A binding site built largely from helices poses a mixed chemical problem: a binder has to cover exposed hydrophobic side chains while satisfying the polar groups scattered among them. Here the site lay on a NIF system FeS cluster assembly NifU C-terminal domain-containing protein, and the binder was a nanobody. All structures and effects on binding were computed, and none was measured.

Target sequence: MEDLESKVVEAIKYVRPSLQNDGGDIEFVKLEGYKVYVRLQGACAGCMMAEMTLKNGVERMLKYNVDDKLEVVDLTLEER

Starting nanobody: QVQLQESGGGLVQAGGSLRLSCAASRSIDSFNAMNWYRQPPGMQRELVATITRDGSTNYADSVKGRFTISRDRARNTVYLQMNSLKPEDTGVYYCNAFELSFRRASYGFYWGQGTQVTVSS

Backbone model:
């Protein structure tokens, strides 16, 4: 269980540099079961499709690199 | 539109070494990470090694100290140096690249065709 969270946090580091280079970022918030809660930063507030595409990319990366059961929950989209 | 081509697999005796190569059709600096996976006979594909854009590396516990991932940016190539090979290292080795572009709002997850590594006792 602790291994899963550590693997998720490490894998999210794969995406941060390219997001930061483009003026954005991603924040790991928590892992509850197989749900990975994140905040994507710097996304256009009115560009829901763009933010959803980035969320889906992170989720696919986590499924392949960590565990196929993982799902990403983008708190930025949820808090709207 | 990204092609990854593995090479360097083959048959080797236990204790031997092999060096795998993965040539990319695009600058390897464009990817967030490049990975080596392996699929042993009758088993699920498993992550072996990762090299990130900034050059940081990570390894599966089963290969730490024996395998080294590296790259040659000028040749757009990632390598896996495999030393002290064991029969348990037998499998198909796949090169993989991942990219996420905030500016383009897109992602890519690319696989090579694989190269067979067989380690005999």

In the starting model, the nanobody's CDR3 loop covered target Val15, Leu19, Leu54 and Met61 and reached target Asp22. CDR1 and CDR2 met target Tyr14 and Ser18, while framework residues met target Tyr64 and Asn65. Each mutant was built on, and compared with, the best design so far, called the incumbent. All swaps were in the binder.

## Mutant 1: p.Phe102Tyr

Binder Phe102, in CDR3, lay against target Leu19, Asp22, Ala43 and Leu54, with its backbone hydrogen-bonded to Asp22. Under p.Phe102Tyr, interaction with the target was predicted to be disfavoured. No reliable pose emerged, so it was only a guess that the added hydroxyl suited these partly nonpolar surroundings poorly.

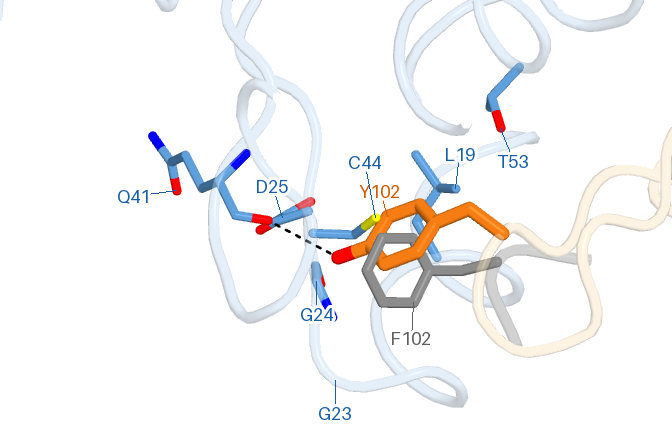
The p.Phe102Tyr swap, with the old side chain in gray, the new in orange, and target residues including Leu19, Gly24 and Cys44 in blue. Throughout, dashed lines are the polar contacts of just the one model drawn; the text follows the consensus of the predictions, so the two can differ.

## Mutant 2: p.Phe98Tyr + p.Phe109Leu

In CDR3, binder Phe98 touched target Val15 and Met61, and binder Phe109 touched target Tyr64. Predicted binding strength for p.Phe98Tyr + p.Phe109Leu seemed lower than for the incumbent. The complex could not be modelled with confidence. Burying a hydroxyl or removing an aromatic ring could each have been costly.

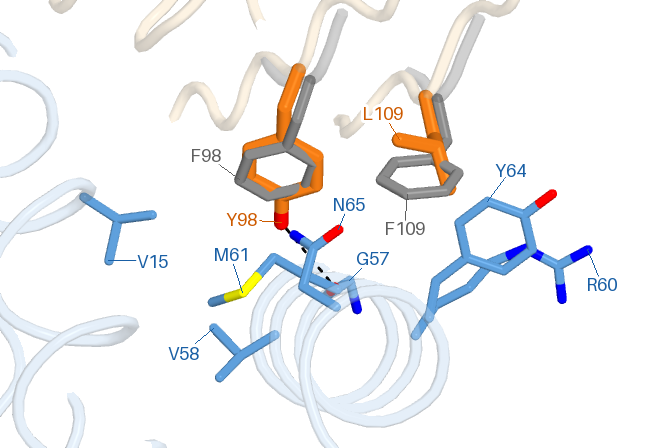
The p.Phe98Tyr + p.Phe109Leu swaps near target Val15, Met61 and Tyr64.

## Mutant 3: p.Ala33Leu + p.Ala105Ser

Binder Ala33, in CDR1, had no lasting target contact, while binder Ala105, in CDR3, rested on target Ala50. According to the prediction, p.Ala33Leu + p.Ala105Ser made the binder far better at holding the target, and this mutant became the incumbent.

The new leucine reached target Tyr14, and the serine stayed on target Ala50. Binder Asn35 gained a hydrogen bond to target Asn65, while binder Tyr37 moved its own from that residue to the backbone of target Tyr64. Filling space beside target Tyr14 was a plausible cause, but neither swap was tested alone.

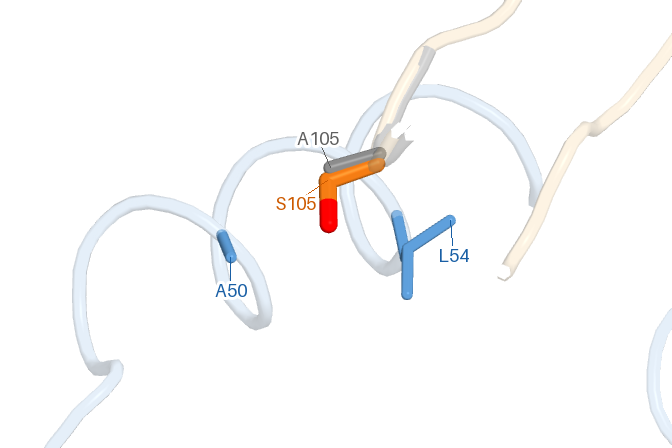
The p.Ala105Ser swap beside target Ala50 and Leu54.

## Mutant 4: p.Leu33Phe + p.Arg103Asn

Binder Leu33 touched target Tyr14, and binder Arg103, in CDR3, leaned on target Asp22 and bonded to it through the backbone. When p.Leu33Phe + p.Arg103Asn was introduced, the computed verdict for binding was impairment.

The phenylalanine spanned target Tyr14, Met61 and Asn65, the asparagine added a side-chain hydrogen bond to target Asp22, and binder Phe102 reached target Cys44. These gains did not explain the decline.

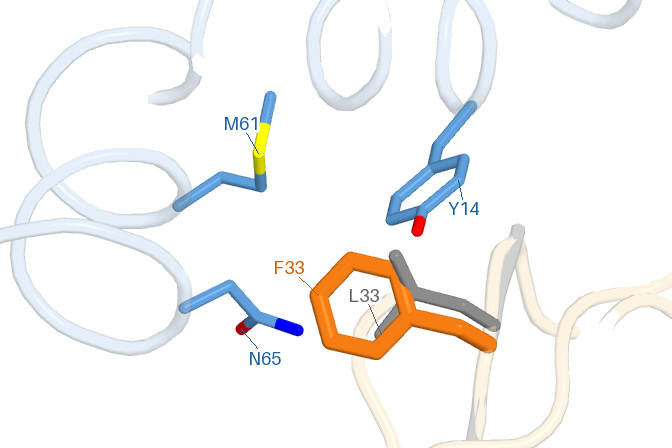
The p.Leu33Phe swap with target Tyr14, Met61 and Asn65.

## Mutant 5: p.Ser105Asn

Binder Ser105 sat against target Ala50. Modelled engagement of the target by the p.Ser105Asn variant waned. Asparagine kept the same contact, so the cause was unclear, although the position may have suited small residues such as alanine and serine better.

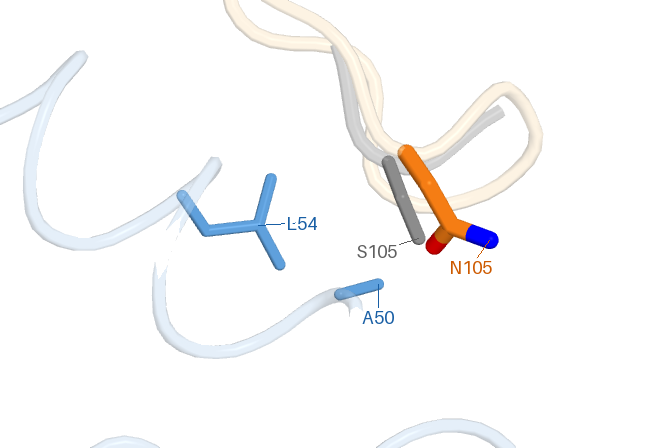
The p.Ser105Asn swap beside target Ala50 and Leu54.

## Mutant 6: p.Asn35Ile + p.Phe102Val

Binder Asn35, in CDR1, hydrogen-bonded to target Asn65, while binder Phe102 nestled among target Leu19, Asp22, Gly24, Gly42, Ala43 and Leu54. Once p.Asn35Ile + p.Phe102Val was made, the predicted interaction was severely undermined.

Isoleucine only grazed target Asn65. Valine kept its backbone bond to target Asp22 but fell short of target Leu19, Gly24 and Gly42. Backbone bonds from binder Leu100 to target Ser18 and binder Arg103 to target Asp22 also disappeared. Lost polar pairing and poorer filling could both have contributed.

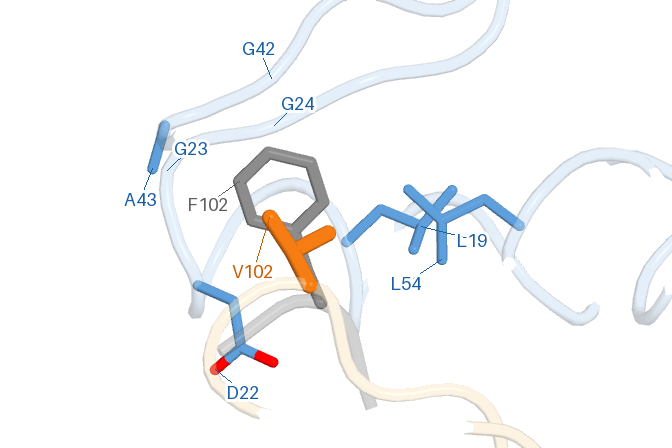
The p.Phe102Val swap among target Leu19, Asp22, Gly24, Gly42, Ala43 and Leu54.

## Mutant 7: p.Phe98Gly

The ring of binder Phe98 covered target Val15, Gly57 and Met61. Under p.Phe98Gly, interaction with the target was expected to be strongly disfavoured. There was no trustworthy pose to inspect, but removing the side chain probably uncovered a hydrophobic patch and loosened CDR3.

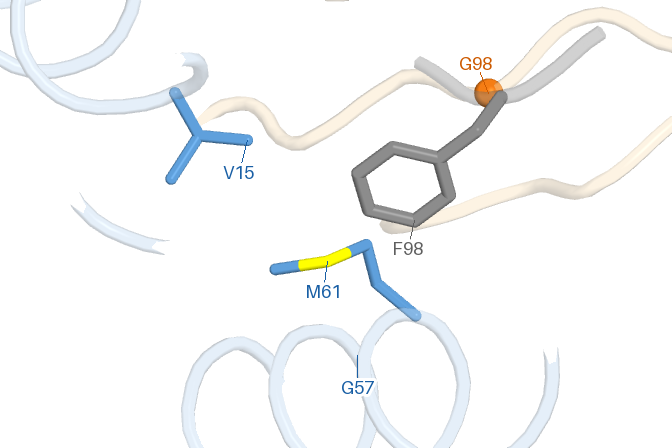
The p.Phe98Gly swap facing target Val15, Gly57 and Met61.

## Mutant 8: p.Leu33Phe

Binder Leu33, resting on target Tyr14, was now changed alone. Computed binding strength for p.Leu33Phe appeared lower than for the incumbent.

The ring again reached target Tyr14, Met61 and Asn65. Binder Tyr37 replaced binder Asn35 as hydrogen-bond partner of target Asn65, and binder Asn32 met target Val15. This swap thus did harm without p.Arg103Asn, perhaps because a rigid ring fitted less comfortably than leucine.

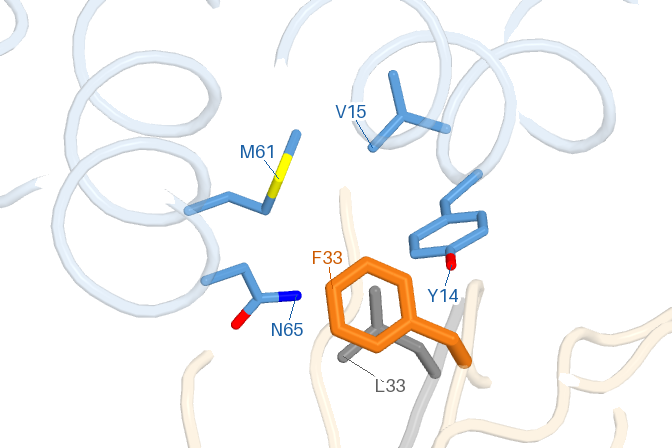
The p.Leu33Phe swap with target Tyr14, Val15, Met61 and Asn65.

## Mutant 9: p.Asn58Ser

Binder Asn58, in CDR2, only brushed target Glu10 and Tyr14. According to the prediction, p.Asn58Ser made the binder no better or worse at holding the target, and the incumbent stayed. The shorter serine made no persistent contact, but there had apparently been little to lose.

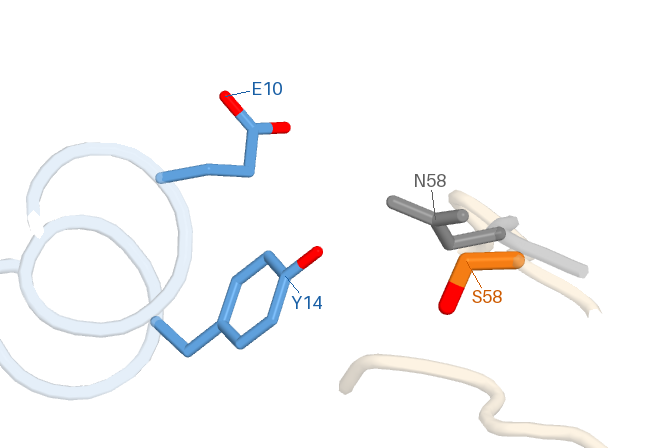
The p.Asn58Ser swap near target Glu10 and Tyr14.

## Mutant 10: p.Asn32Phe + p.Phe102Ile

Binder Asn32, in CDR1, hydrogen-bonded to target Ser18 and the backbone of target Tyr14. Binder Phe102 lay between target Leu19, Leu54 and the neighbouring loops. With p.Asn32Phe + p.Phe102Ile introduced, the predicted verdict for binding was impairment.

The new phenylalanine traded those hydrogen bonds for packing against target Val15, Ser18 and Leu19. Isoleucine touched target Asp22, Ala50 and Leu54 but missed the loop glycines. Despite some gains elsewhere, binder Leu33 left target Tyr14, and binder Phe98 and Leu100 left target Val15, suggesting that the swaps had disturbed their neighbours.

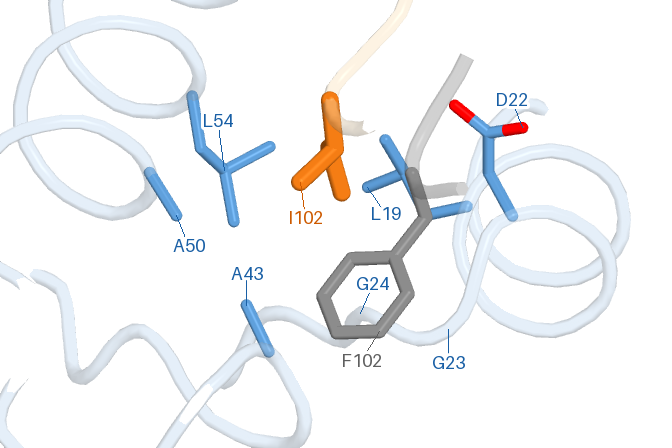
The p.Phe102Ile swap among target Leu19, Asp22, Ala50 and Leu54.

## Mutant 11: p.Thr50Trp + p.Asn58Ile

In CDR2, binder Thr50 lay against target Tyr14, which binder Asn58 only skimmed. Predicted engagement of the target by the p.Thr50Trp + p.Asn58Ile variant weakened.

Both new side chains contacted target Tyr14, and tryptophan also reached target Ala11 and Asn65. However, binder Leu33 lost target Tyr14, and binder Asn35 and Leu47 lost target Asn65, which bonded to binder Tyr37 instead. The added bulk may have displaced more useful contacts than it supplied.

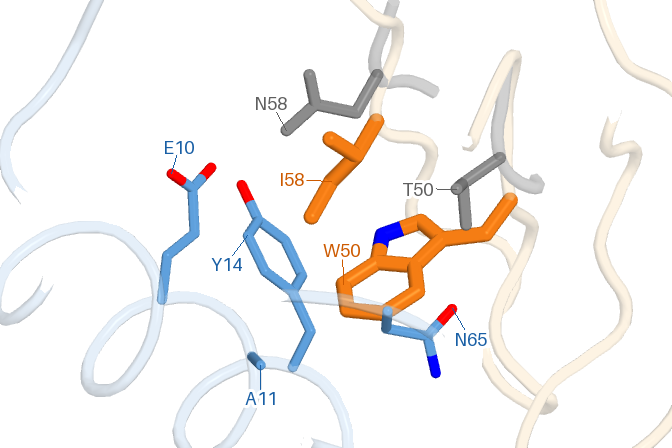
The p.Thr50Trp + p.Asn58Ile swaps with target Glu10, Ala11, Tyr14 and Asn65.

## Mutant 12: p.Thr52Val

Binder Thr52, in CDR2, also bordered target Tyr14. Once p.Thr52Val was made, the modelled interaction was strengthened, and this mutant became the incumbent.

Valine kept the contact, and binder Asn58 gained a hydrogen bond to the same tyrosine. Valine has nearly the shape of threonine, with a methyl in place of the hydroxyl, so it probably offered the ring a less polar surface without crowding it.

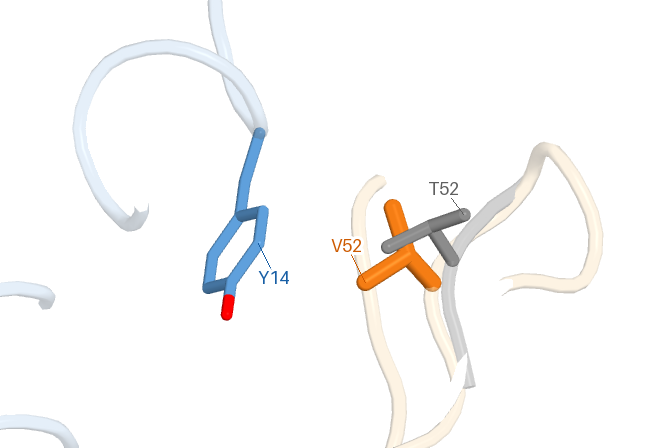
The p.Thr52Val swap beside target Tyr14.

## Mutant 13: p.Ser101Gly

Binder Ser101, in CDR3, made only glancing contact with target Asp22 and Leu54. Under p.Ser101Gly, interaction with the target was computed to be disfavoured.

Glycine grazed the same residues, and binder Phe102 recovered a backbone bond to target Asp22 that the incumbent lacked. The contacts offered no explanation, though extra loop flexibility was a possible cost.

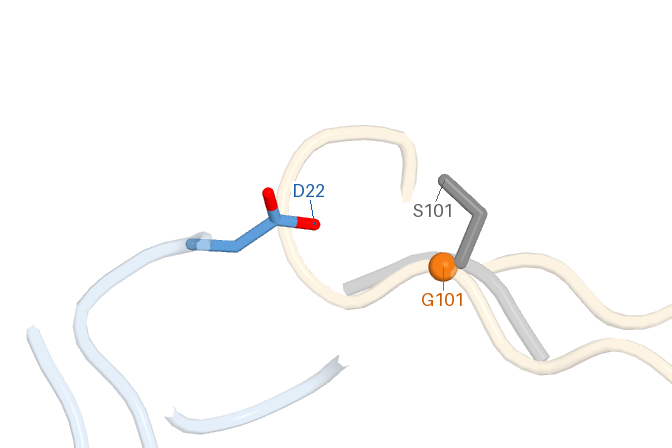
The p.Ser101Gly swap near target Asp22.

## Mutant 14: p.Leu33Phe alongside Val52

In this incumbent, binder Leu33 touched both Tyr14 and Met61 of the target. Predicted binding strength for p.Leu33Phe seemed far lower than for the incumbent.

The ring added target Asn65, and contacts appeared elsewhere with target Val15 and Cys44, but binder Phe98 lost target Gly57. Phenylalanine had now fared worse in each setting, consistent with a space better shaped for leucine.

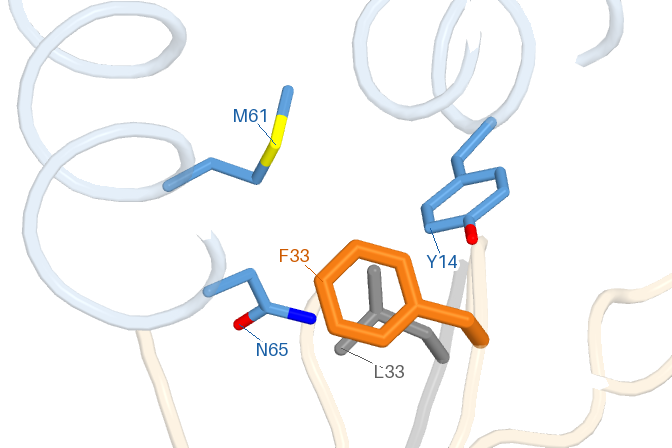
The p.Leu33Phe swap among target Tyr14, Met61 and Asn65.

## Mutant 15: p.Arg53His

Binder Arg53, in CDR2, scarcely reached target Ser18. By the prediction, p.Arg53His left the binder about as good at holding the target, and it was not kept. Histidine had no stable contact, while binder Thr50 gained a hydrogen bond to target Asn65. The arginine's charge seemed to matter little here.

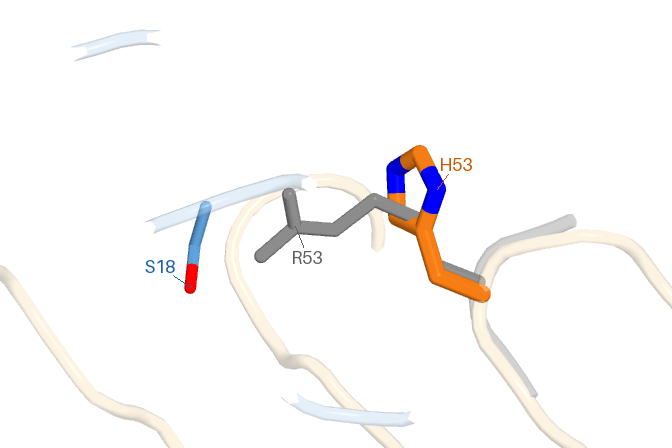
The p.Arg53His swap near target Ser18.

## Mutant 16: p.Asn32Arg

Binder Asn32 still bridged target Ser18 and the backbone of target Tyr14. When p.Asn32Arg was introduced, the computed verdict for binding was severe impairment.

Arginine hydrogen-bonded to target Ser18 and the backbone of target Val15, touched target Leu19, and formed a salt bridge with target Asp22. Yet binder Leu100 lost target Val15 and its backbone bond to target Ser18, while binder Phe102 shifted from target Leu19 to other contacts. The long side chain apparently made its bonds at the expense of CDR3.

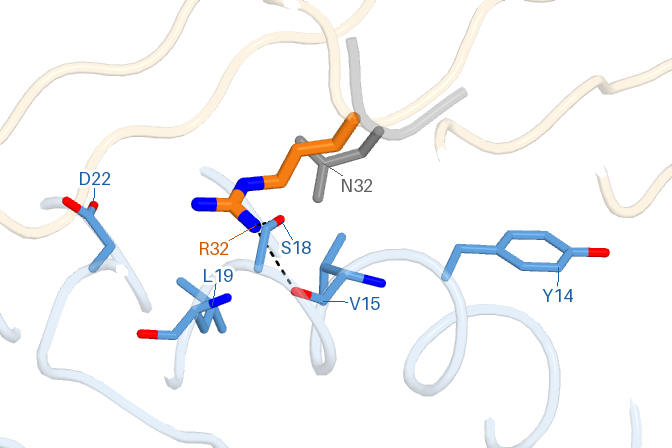
The p.Asn32Arg swap with target Tyr14, Val15, Ser18, Leu19 and Asp22.

## Mutant 17: p.Asn32Gln + p.Ser106Arg

Binder Asn32 held the same hydrogen bonds, and binder Ser106, in CDR3, lightly touched target Thr53 and Leu54. Modelled engagement of the target by the p.Asn32Gln + p.Ser106Arg variant waned sharply.

Glutamine kept the bond to target Ser18 but missed the backbone of target Tyr14, and arginine merely brushed target Thr53. Binder Phe98 lost target Val15, and binder Phe102 lost target Leu19 despite gains nearby. A longer amide may have upset the spacing, though the arginine could not be excluded as a cause.

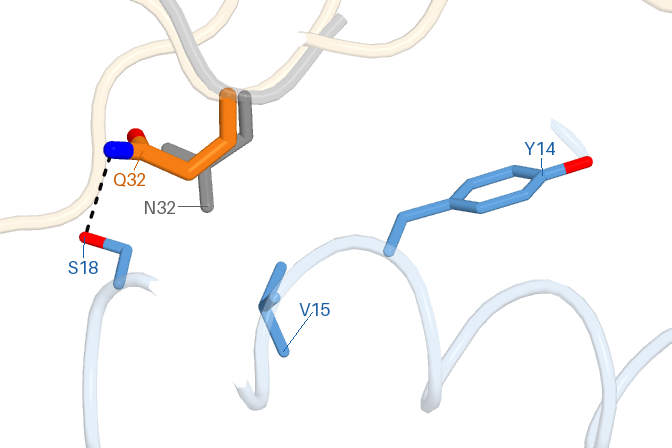
The p.Asn32Gln swap with target Tyr14, Val15 and Ser18.

## Mutant 18: p.Ser106Asp

Binder Ser106 sat at the fringe of target Thr53 and Leu54. Once p.Ser106Asp was made, the predicted interaction was preserved much as in the incumbent, which was retained. Aspartate stayed just as marginal, its charge presumably exposed to water.

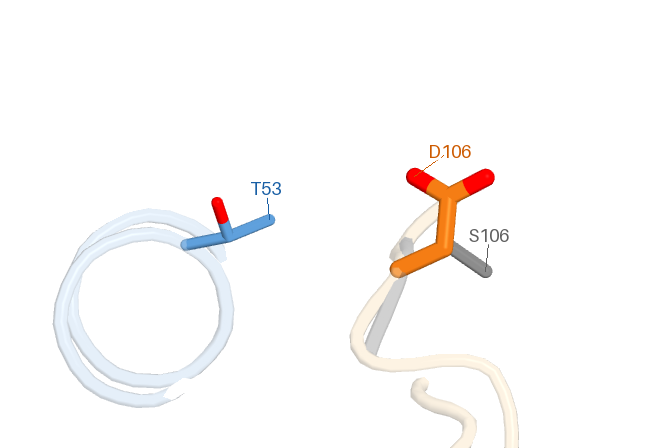
The p.Ser106Asp swap near target Thr53.

## What the predictions favoured

The best design was mutant 12, carrying p.Ala33Leu + p.Thr52Val + p.Ala105Ser. Its predicted binding was far better than that of the starting nanobody, and its interface was modelled with moderate confidence.

Final nanobody: QVQLQESGGGLVQAGGSLRLSCAASRSIDSFNLMNWYRQPPGMQRELVATIVRDGSTNYADSVKGRFTISRDRARNTVYLQMNSLKPEDTGVYYCNAFELSFRRSSYGFYWGQGTQVTVSS

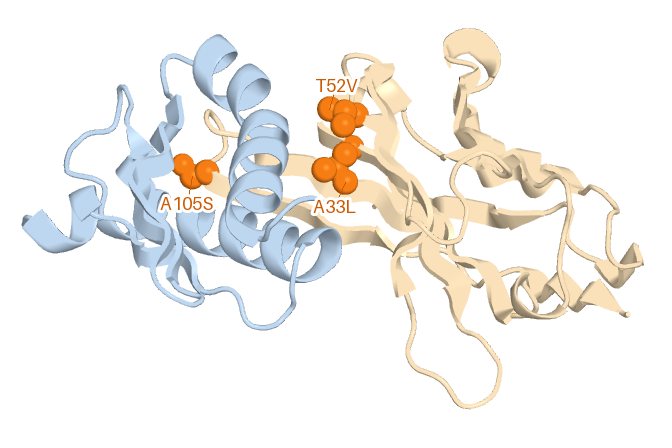
The whole final complex, with the target in pale blue, the binder in pale orange and side chains that differ from the start as orange spheres.

The modelled interface rested on a hydrophobic CDR3 core of binder Phe98, Leu100 and Phe102, with backbone hydrogen bonds to target Ser18 and Asp22. Binder Tyr37, Tyr107, Phe109 and Trp111 added aromatic contacts along the target helix bearing Tyr64. The predictions favoured phenylalanine at binder positions 98 and 102: every mutant that shrank either side chain or added a hydroxyl fared worse, although several carried a second swap.

Around target Tyr14, they favoured moderately sized aliphatic residues, binder Leu33 and Val52, beside the short hydrogen-bonding amides of binder Asn32 and Asn35. Serine suited binder positions 101 and 105, while positions 53, 58 and 106 each tolerated a single swap without benefit.

The changes to avoid, by these predictions, were glycine at binder positions 98 and 101 and extra bulk at 32, 33 and possibly 50 and 105. Larger side chains often gained contacts, even a salt bridge, while their neighbours lost them, so the favoured side chain was one that fitted its own space and left the surrounding packing in place.